# Fitting a minibinder to the Nudix domain of NudC

This site mixes aromatic rings, proline-rich loops and basic side chains. A binder has to cover nonpolar surface without stranding the polar groups beside it, which lose their hydrogen bonds to water when buried. The target is the Nudix hydrolase domain of NudC, the NAD-capped RNA hydrolase of Escherichia coli, and the binder is a 63-residue helical miniprotein. All structures and binding effects here come from computed models, not from measurement.

Target sequence: PQIAPCIIVAIRRDDSILLAQHTRHRNGVHTVLAGFVEVGETLEQAVAREVMEESGIKVKNLRYVTSQPWPFPQSLMTAFMAEYDSGDIVIDPKELLEANWYRYDDLPLLPPPGTVARRLIEDT

Starting binder: DDEFYESMTPEQLAEFERIYDESYRALYNGPVEEAWRAMIAAARDFAERSPNVDARKIPFFFA

Here is the predicted structure of the unmutated complex.
């Protein structure tokens, strides 16, 4: 069977979390970053690459949290928490409309309950 | 690039976006388990009706 490994990562800085509006989220939903693992990468390398490509920042202290299968077709999402290390946000406009640090007491519209993205945001 | 979206006709894209929006709304309204099953069923049905679309490249709705 073909299983497509993916990473999804919540990035913390102090009392804030990096949230982004993806180009496909027309209703203003802000979520964490994600992407497919490419040939030759570990999961951790995929996290670092996707975060740099989409947001321009570097992270540290990656911690595996959980996984969530996507039953169609056969994707496996691997969820991580990471800490901000360095860099300023420079978004990839092909992927994101906006990205910023949001305080946990002042979050924008979040993904629906039951999603791993929502869990990562709430689990901090 | 956007290989998944470029593989769809305009009609297929409109249908996919409708399924996505309806599924997202259902997840917010709950019950979550029923909404999740409906979304999976709708995505599977869309893929079966759209053989030109590589179902393995359907983007994650929540990433």
């Amino acid at each position: 069977p073909q299983i497509a490994p993916c990473i999804i990562v919540a990035i913390r800085r102090d009392d804030s979390i990096l949230l982004a509006q993806h180009t496909r989220h027309r209703n203003g939903v802000h979520t964490v970053l994600a992407g497919f693992v490419e040939v030759g990468e570990t999961l951790e390398q995929a996290v670092a690459r996707e975060v740099m490509e989409e947001s321009g920042i570097k992270v540290k202290n990656l911690r595996y949290v959980t996984s969530q299968p996507w039953p169609f077709p056969q994707s496996l999402m691997t969820a991580f928490m990471a800490e901000y290390d360095s860099g300023d946000i420079v978004i990839d406009p092909k992927e994101l409309l906006e990205a910023n640090w949001y305080r946990y007491d002042d979050l924008p519209l979040l993904p629906p309950p039951g999603t791993v993205a929502r869990r990562l945001i709430e689990d901090t | 690039d956007d290989e998944f979206y470029e593989s769809m006709t305009p009609e297929q894209l409109a249908e996919f976006e409708r399924i996505y929006d309806e599924s997202y709304r259902a997840l917010y309204n709950g019950p979550v388990e029923e909404a999740w099953r409906a979304m999976i069923a709708a995505a599977r049905d869309f893929a079966e009706r759209s053989p030109n679309v590589d179902a393995r490249k359907i983007p994650f709705f929540f990433a």

Each mutant is made from the incumbent, the best binder so far.

## Tyr5→Ala

Tyr5 lies in helix 1, and its contacts are unknown because the starting binder cannot be placed reliably on the target. In simulations of the complex, the Tyr5→Ala mutant binds about as favorably as the incumbent. Its placement is also uncertain, and the mutation is dropped.

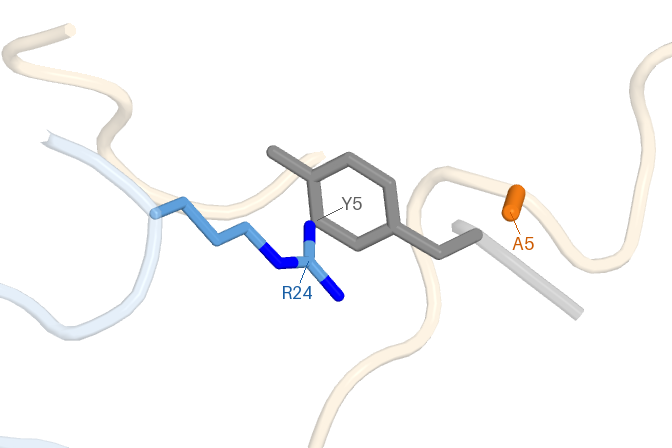
Tyr5→Ala near target Arg24, with the old side chain gray, the new one orange and the target blue. Only one of the repeated predictions is pictured each time, with dashes for its possible hydrogen bonds; only those that persist from model to model count as bonds in the text.

## Pro59→Ala

Pro59 sits in helix 4, likewise without assignable contacts. With Pro59→Ala, the binder ends up binding far better in the prediction, and this mutant becomes the incumbent. It now adopts a defined pose, with Ala59 against target Trp70. Proline lacks an amide hydrogen and restricts the backbone, so alanine probably lets helix 4 take a shape that fits the site.

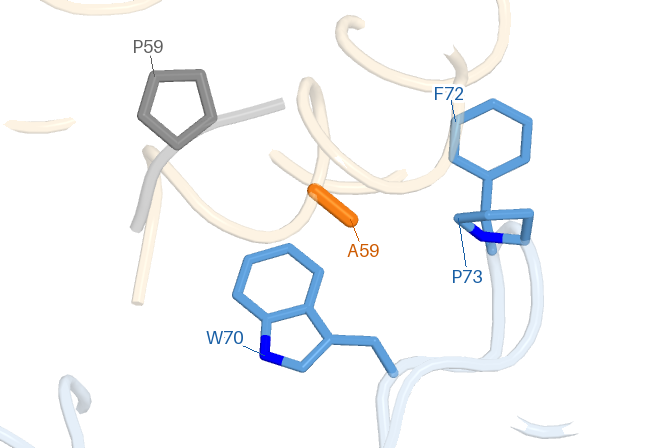
Pro59→Ala beside target Trp70, Phe72 and Pro73, with the old binder laid onto the new pose.

## Trp36→Ser

Trp36, in helix 3, rests against target Gln68, Trp70, Gly114 and Thr115. Versus the incumbent, the Trp36→Ser mutant is predicted to be the slightly weaker binder. Serine makes no lasting contact, presumably being too short to span this patch. New contacts elsewhere with target Arg24 and Arg26 may soften the loss. Trp36 stays.

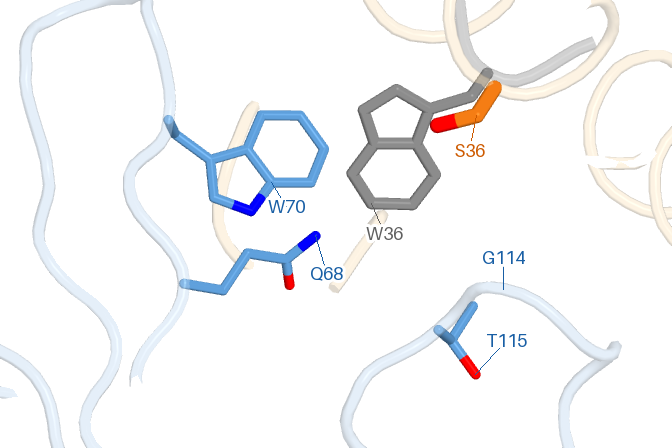
Trp36→Ser with target Gln68, Trp70, Gly114 and Thr115.

## Tyr24→Trp

Binder Tyr24, in helix 2, touches target Pro112 and Thr115. With Tyr24→Trp, the computed affinity falls. The indole reaches target His25, Val29, Pro111 and Pro112, but other contacts go, including a backbone hydrogen bond between binder Ala63 and target Val116. The larger ring may shift this particular binder, and the mutation is not kept.

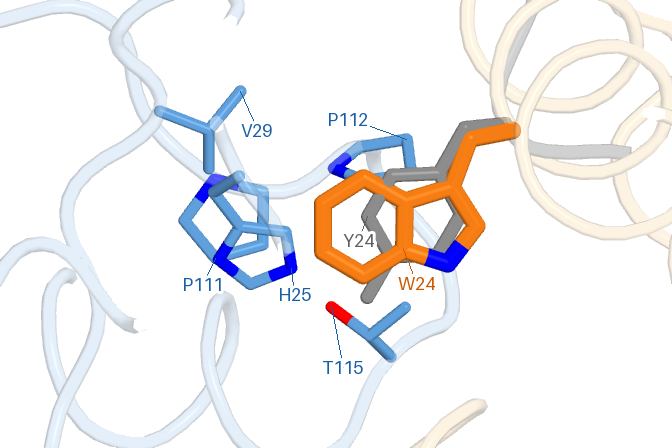
Tyr24→Trp among target His25, Val29, Pro111, Pro112 and Thr115.

## Ile40→Tyr and Ala59→Pro

Ile40 in helix 3 contacts target Trp70 and Pro71, and Ala59 leans on the same tryptophan. In predicted binding, the double mutant against the incumbent gives a large advantage to the incumbent. The defined pose disappears. The restored proline is the likely cause, given how the starting binder behaves, although the effect of Tyr40 is not isolated.

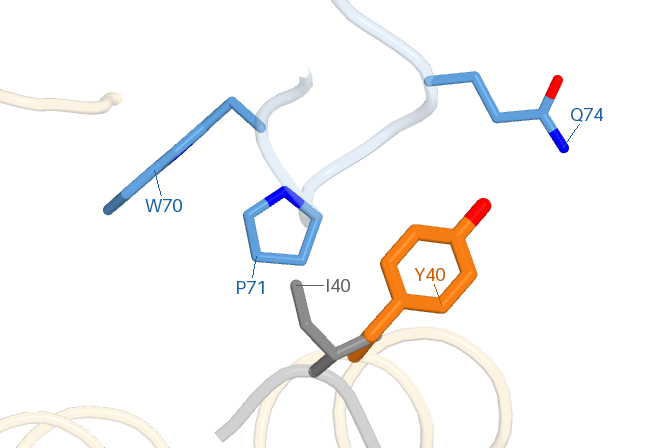
Ile40→Tyr near target Trp70, Pro71 and Gln74.

## Tyr24→Val

Here a small branched side chain replaces the ring that lies on target Pro112 and Thr115. The Tyr24→Val mutant has decreased modelled affinity relative to the incumbent. Valine reaches only Pro112, and nearby binder Tyr28 loses its hold on target Leu110 and Pro111. A broad ring probably covers this loop better, and valine also suits helices poorly.

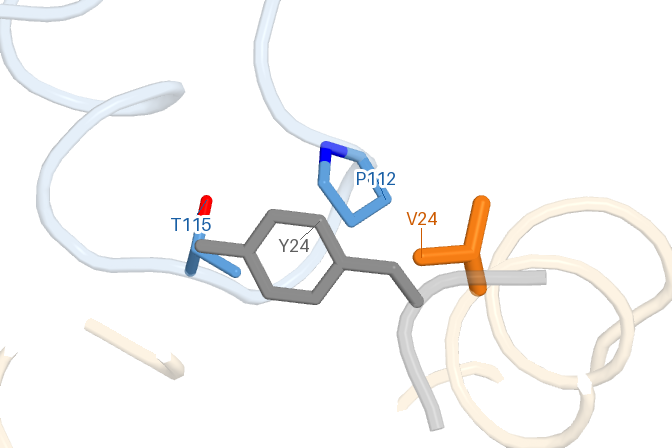
Tyr24→Val with target Pro112 and Thr115.

## Asp2→Trp

Asp2, in helix 1, only grazes target Lys94. In the simulated complex, the Asp2→Trp mutant binds about as favorably as the incumbent. Tryptophan lies against Lys94 and hydrogen-bonds to its backbone, but contacts so near a chain end may be too mobile to add much. Asp2 stays.

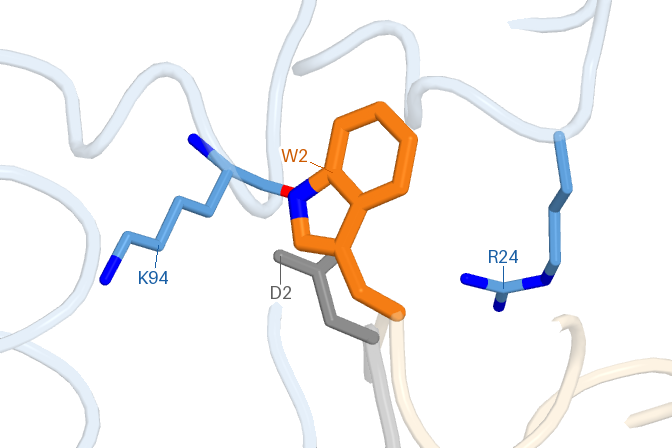
Asp2→Trp near target Arg24 and Lys94.

## Ala59→Val and Ala63→Trp

Ala59 touches target Trp70, while the terminal Ala63 shares a backbone hydrogen bond with target Val116. As for this pair of mutations, the binder ends up binding worse in the model. Val59 still meets Trp70, and Trp63 contacts target Ile8, Ala34, Met77 and Val116, with backbone bonds to Val116 and Ala117. However, binder Tyr5, Tyr20 and Lys57 come away from target Arg24, His25 and Phe36, respectively. The added bulk may displace the binder, but neither mutation can be blamed alone.

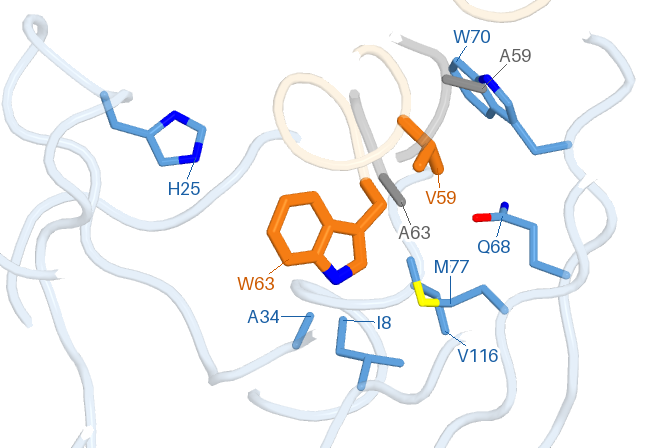
Ala59→Val and Ala63→Trp amid target Ile8, Ala34, Trp70, Met77 and Val116.

## Tyr5→Leu and Tyr24→Trp

In the incumbent, Tyr5 lies against target Arg24, and binder Tyr24 against target Pro112 and Thr115. Versus that design, the double mutant is predicted to be about an equally good binder, and it is not adopted. Leu5 only brushes Arg24, while Trp24 covers target Val29, Pro111, Pro112 and Thr115. Since Tyr24→Trp alone fares worse, its effect seems to depend on the rest of the binder.

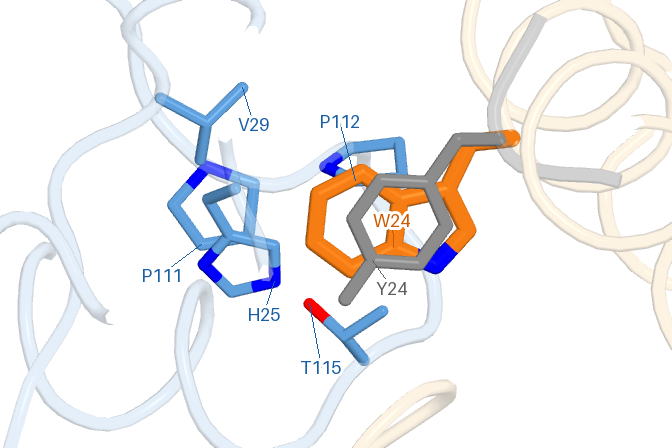
Tyr24→Trp in the double mutant, with target His25, Val29, Pro111, Pro112 and Thr115.

## Ser50→Asn

Ser50 occupies a binder loop and has no persistent contact with the target. With Ser50→Asn, the predicted affinity stays about where it was. Asparagine finds no partner either, so this polar exchange plausibly matters little, despite some contact changes elsewhere. The incumbent stands.

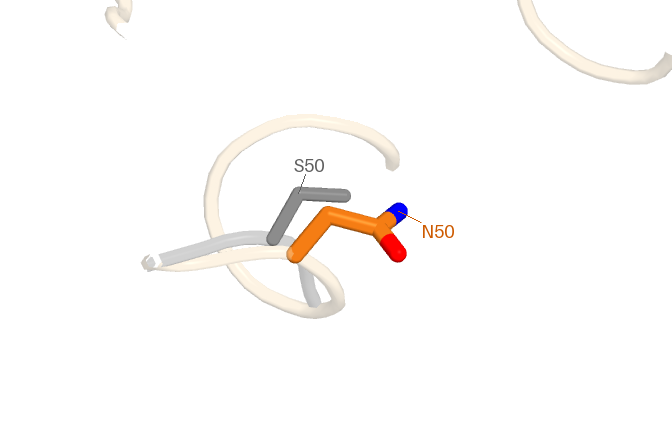
Ser50→Asn, with no target residue close enough to draw.

## Tyr20→Leu

Tyr20, in helix 2, both touches and hydrogen-bonds to target His25. Tyr20→Leu against the incumbent is roughly a tie in computed binding, so tyrosine stays. Leucine loses the hydrogen bond and merely skims target Arg24 and His25. That bond may be worth little because water can satisfy both partners.

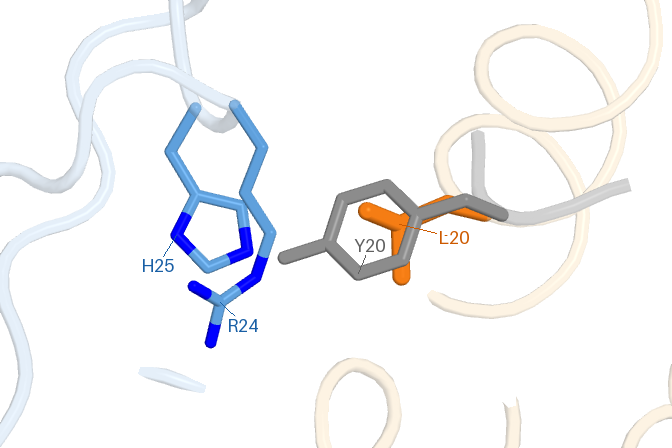
Tyr20→Leu beside target Arg24 and His25.

## Glu17→Asp and Ala43→Phe

Glu17 in helix 2 has no stable target partner, and Ala43 in helix 3 scarcely reaches target Phe72. The double mutant has increased predicted affinity relative to the incumbent and replaces it. Asp17 forms a salt bridge with target Arg26, and Phe43 settles against Phe72. Binder Tyr5, Tyr24 and Tyr28 also gain hydrogen bonds to the target backbone. Charge pairing and aromatic burial could both help, and their shares cannot be separated.

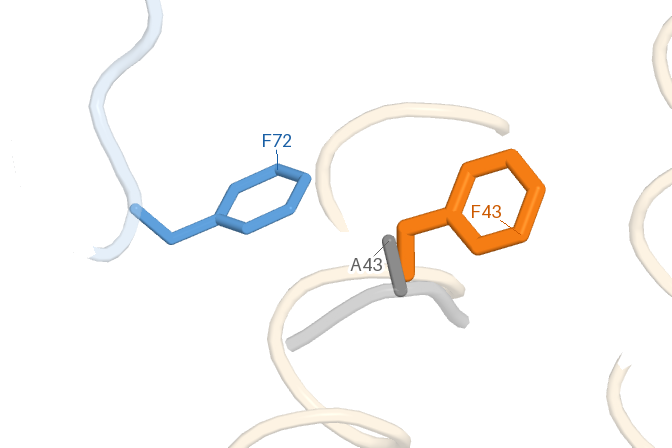
Ala43→Phe beside target Phe72.

## Asp1→Trp

Asp1, at the binder's amino terminus, makes no lasting target contact. In simulations, the Asp1→Trp mutant binds far less favorably than the incumbent. Trp1 lies on target Arg24 and hydrogen-bonds to target Glu95. Meanwhile, binder Tyr5 stops packing against Arg24, and binder Tyr24 loses target Val29 and Leu110. The new ring may compete for Arg24 and pull the binder out of position.

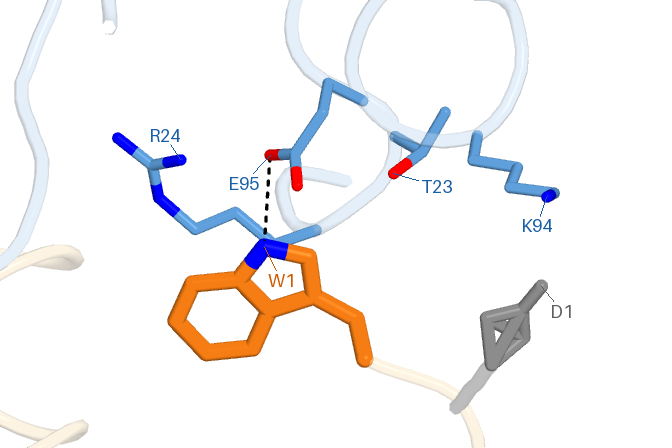
Asp1→Trp near target Thr23, Arg24, Lys94 and Glu95, with the old binder laid onto the new pose.

## Ala59→Trp

Ala59 contacts target Trp70 from helix 4. As for Ala59→Trp, the binder is expected to end up binding far worse. The indole touches target Trp70 and Phe72 and hydrogen-bonds to the Phe72 backbone, but binder Tyr28 loses target Pro111 and binder Tyr20 no longer rests on target His25. A large side chain here probably props the rest of the interface apart.

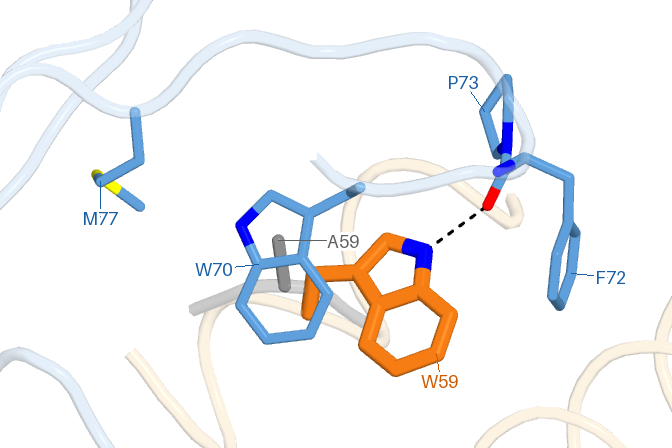
Ala59→Trp among target Trp70, Phe72, Pro73 and Met77.

## Tyr5→Phe

Tyr5 now touches target Arg24 and Arg26 and hydrogen-bonds to the Arg24 backbone. Versus the incumbent, the Tyr5→Phe mutant is modelled as about an equally good binder. The ring stays on Arg24 without the hydrogen bond, and the salt bridge from binder Asp17 to Arg26 lapses, suggesting that neither is essential. Tyr5 is retained.

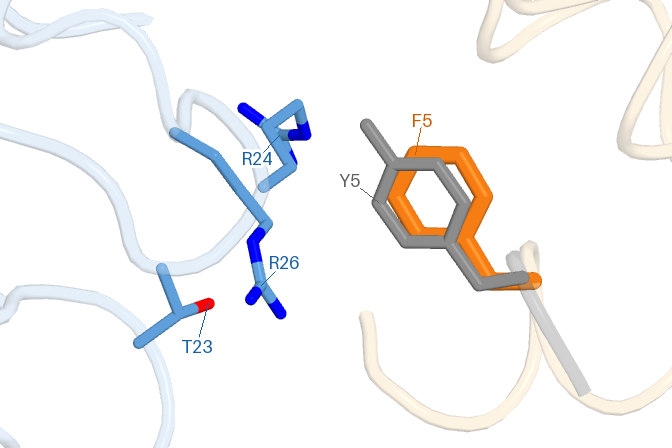
Tyr5→Phe with target Thr23, Arg24 and Arg26.

## Tyr24→Trp alongside Asp17 and Phe43

In this incumbent, Tyr24 contacts target Val29 and Pro112 and hydrogen-bonds to the backbone of target Leu110. With Tyr24→Trp, the predicted affinity rises slightly, and the mutation is carried forward. Trp24 trades the hydrogen bond for contact with target Pro111. Binder Ala55, Arg56 and Ala63 also pick up target Phe72, Ala4 and Thr31, respectively. The same mutation loses ground when made alone before Asp17 and Phe43 are present, so that pair may seat the binder in a way that accommodates the indole.

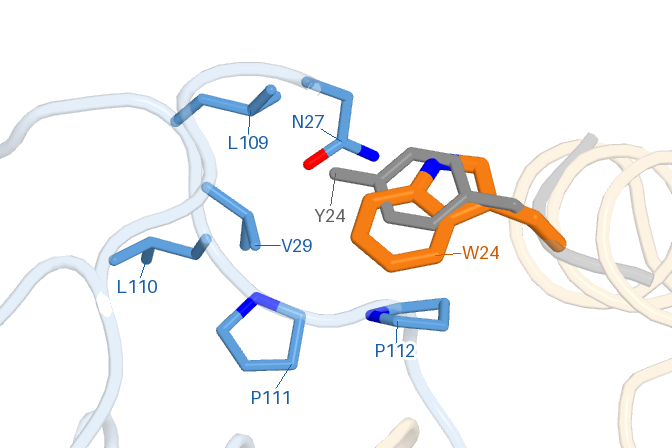
Tyr24→Trp near target Val29, Leu110, Pro111 and Pro112.

## Phe60→Gln

Phe60, in helix 4, nestles among target Cys6, Arg24, Ala34, Gly35, Phe36 and Met77, and its backbone hydrogen-bonds to Arg24. Comparing Phe60→Gln with the incumbent, the advantage in predicted binding goes to the incumbent. Glutamine makes only a hydrogen bond to the Ala34 backbone, probably poor compensation for removing a ring from a largely nonpolar pocket.

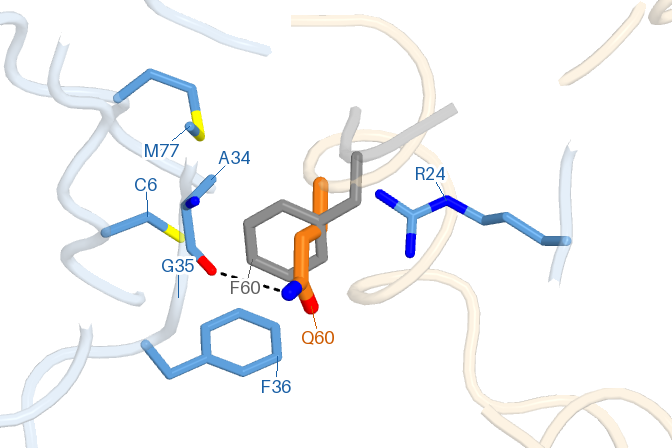
Phe60→Gln among target Cys6, Arg24, Ala34, Gly35, Phe36 and Met77.

## Glu17→Asp, Tyr24→Trp, Ala43→Phe and Pro59→Ala together

The best design carries these four mutations. It is predicted to bind far better than the starting binder, with moderate confidence in the modelled interface.

Final binder: DDEFYESMTPEQLAEFDRIYDESWRALYNGPVEEAWRAMIAAFRDFAERSPNVDARKIAFFFA

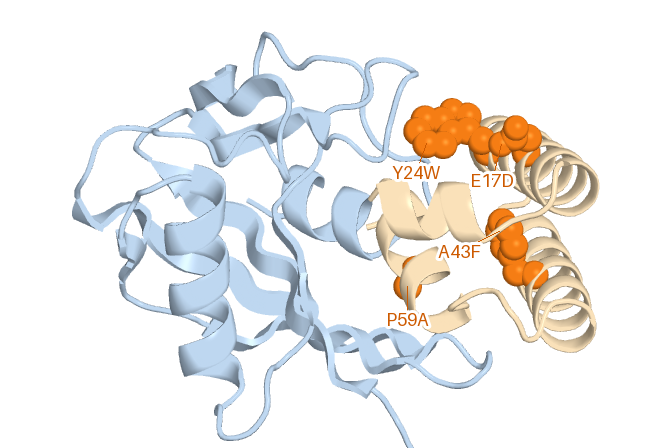
The final complex, with the target pale blue, the binder pale orange and the mutated side chains as orange spheres.

The predictions favor a nonpolar face around target Trp70 and Phe72, supplied by binder Trp36, Met39, Ile40, Phe43 and helix 4. The clearest preference is at position 59, for small, helix-compatible alanine over proline or tryptophan. Beside it, Phe60 suits the pocket near target Phe36 and Met77 better than a polar amide does.

On the target loop from Leu110 to Pro113, the models place binder Tyr28 and favor an aromatic ring at position 24, where the choice between tyrosine and tryptophan depends on the surrounding sequence. Asp17 arrives with Phe43, but its salt bridge is absent from the final interface.

Binder positions 2, 5, 20 and 50 tolerate the substitutions tried. The predictions argue against tryptophan at positions 1 and 59, and against enlarging 59 and 63 together: each gains local contacts while the binder loses others elsewhere.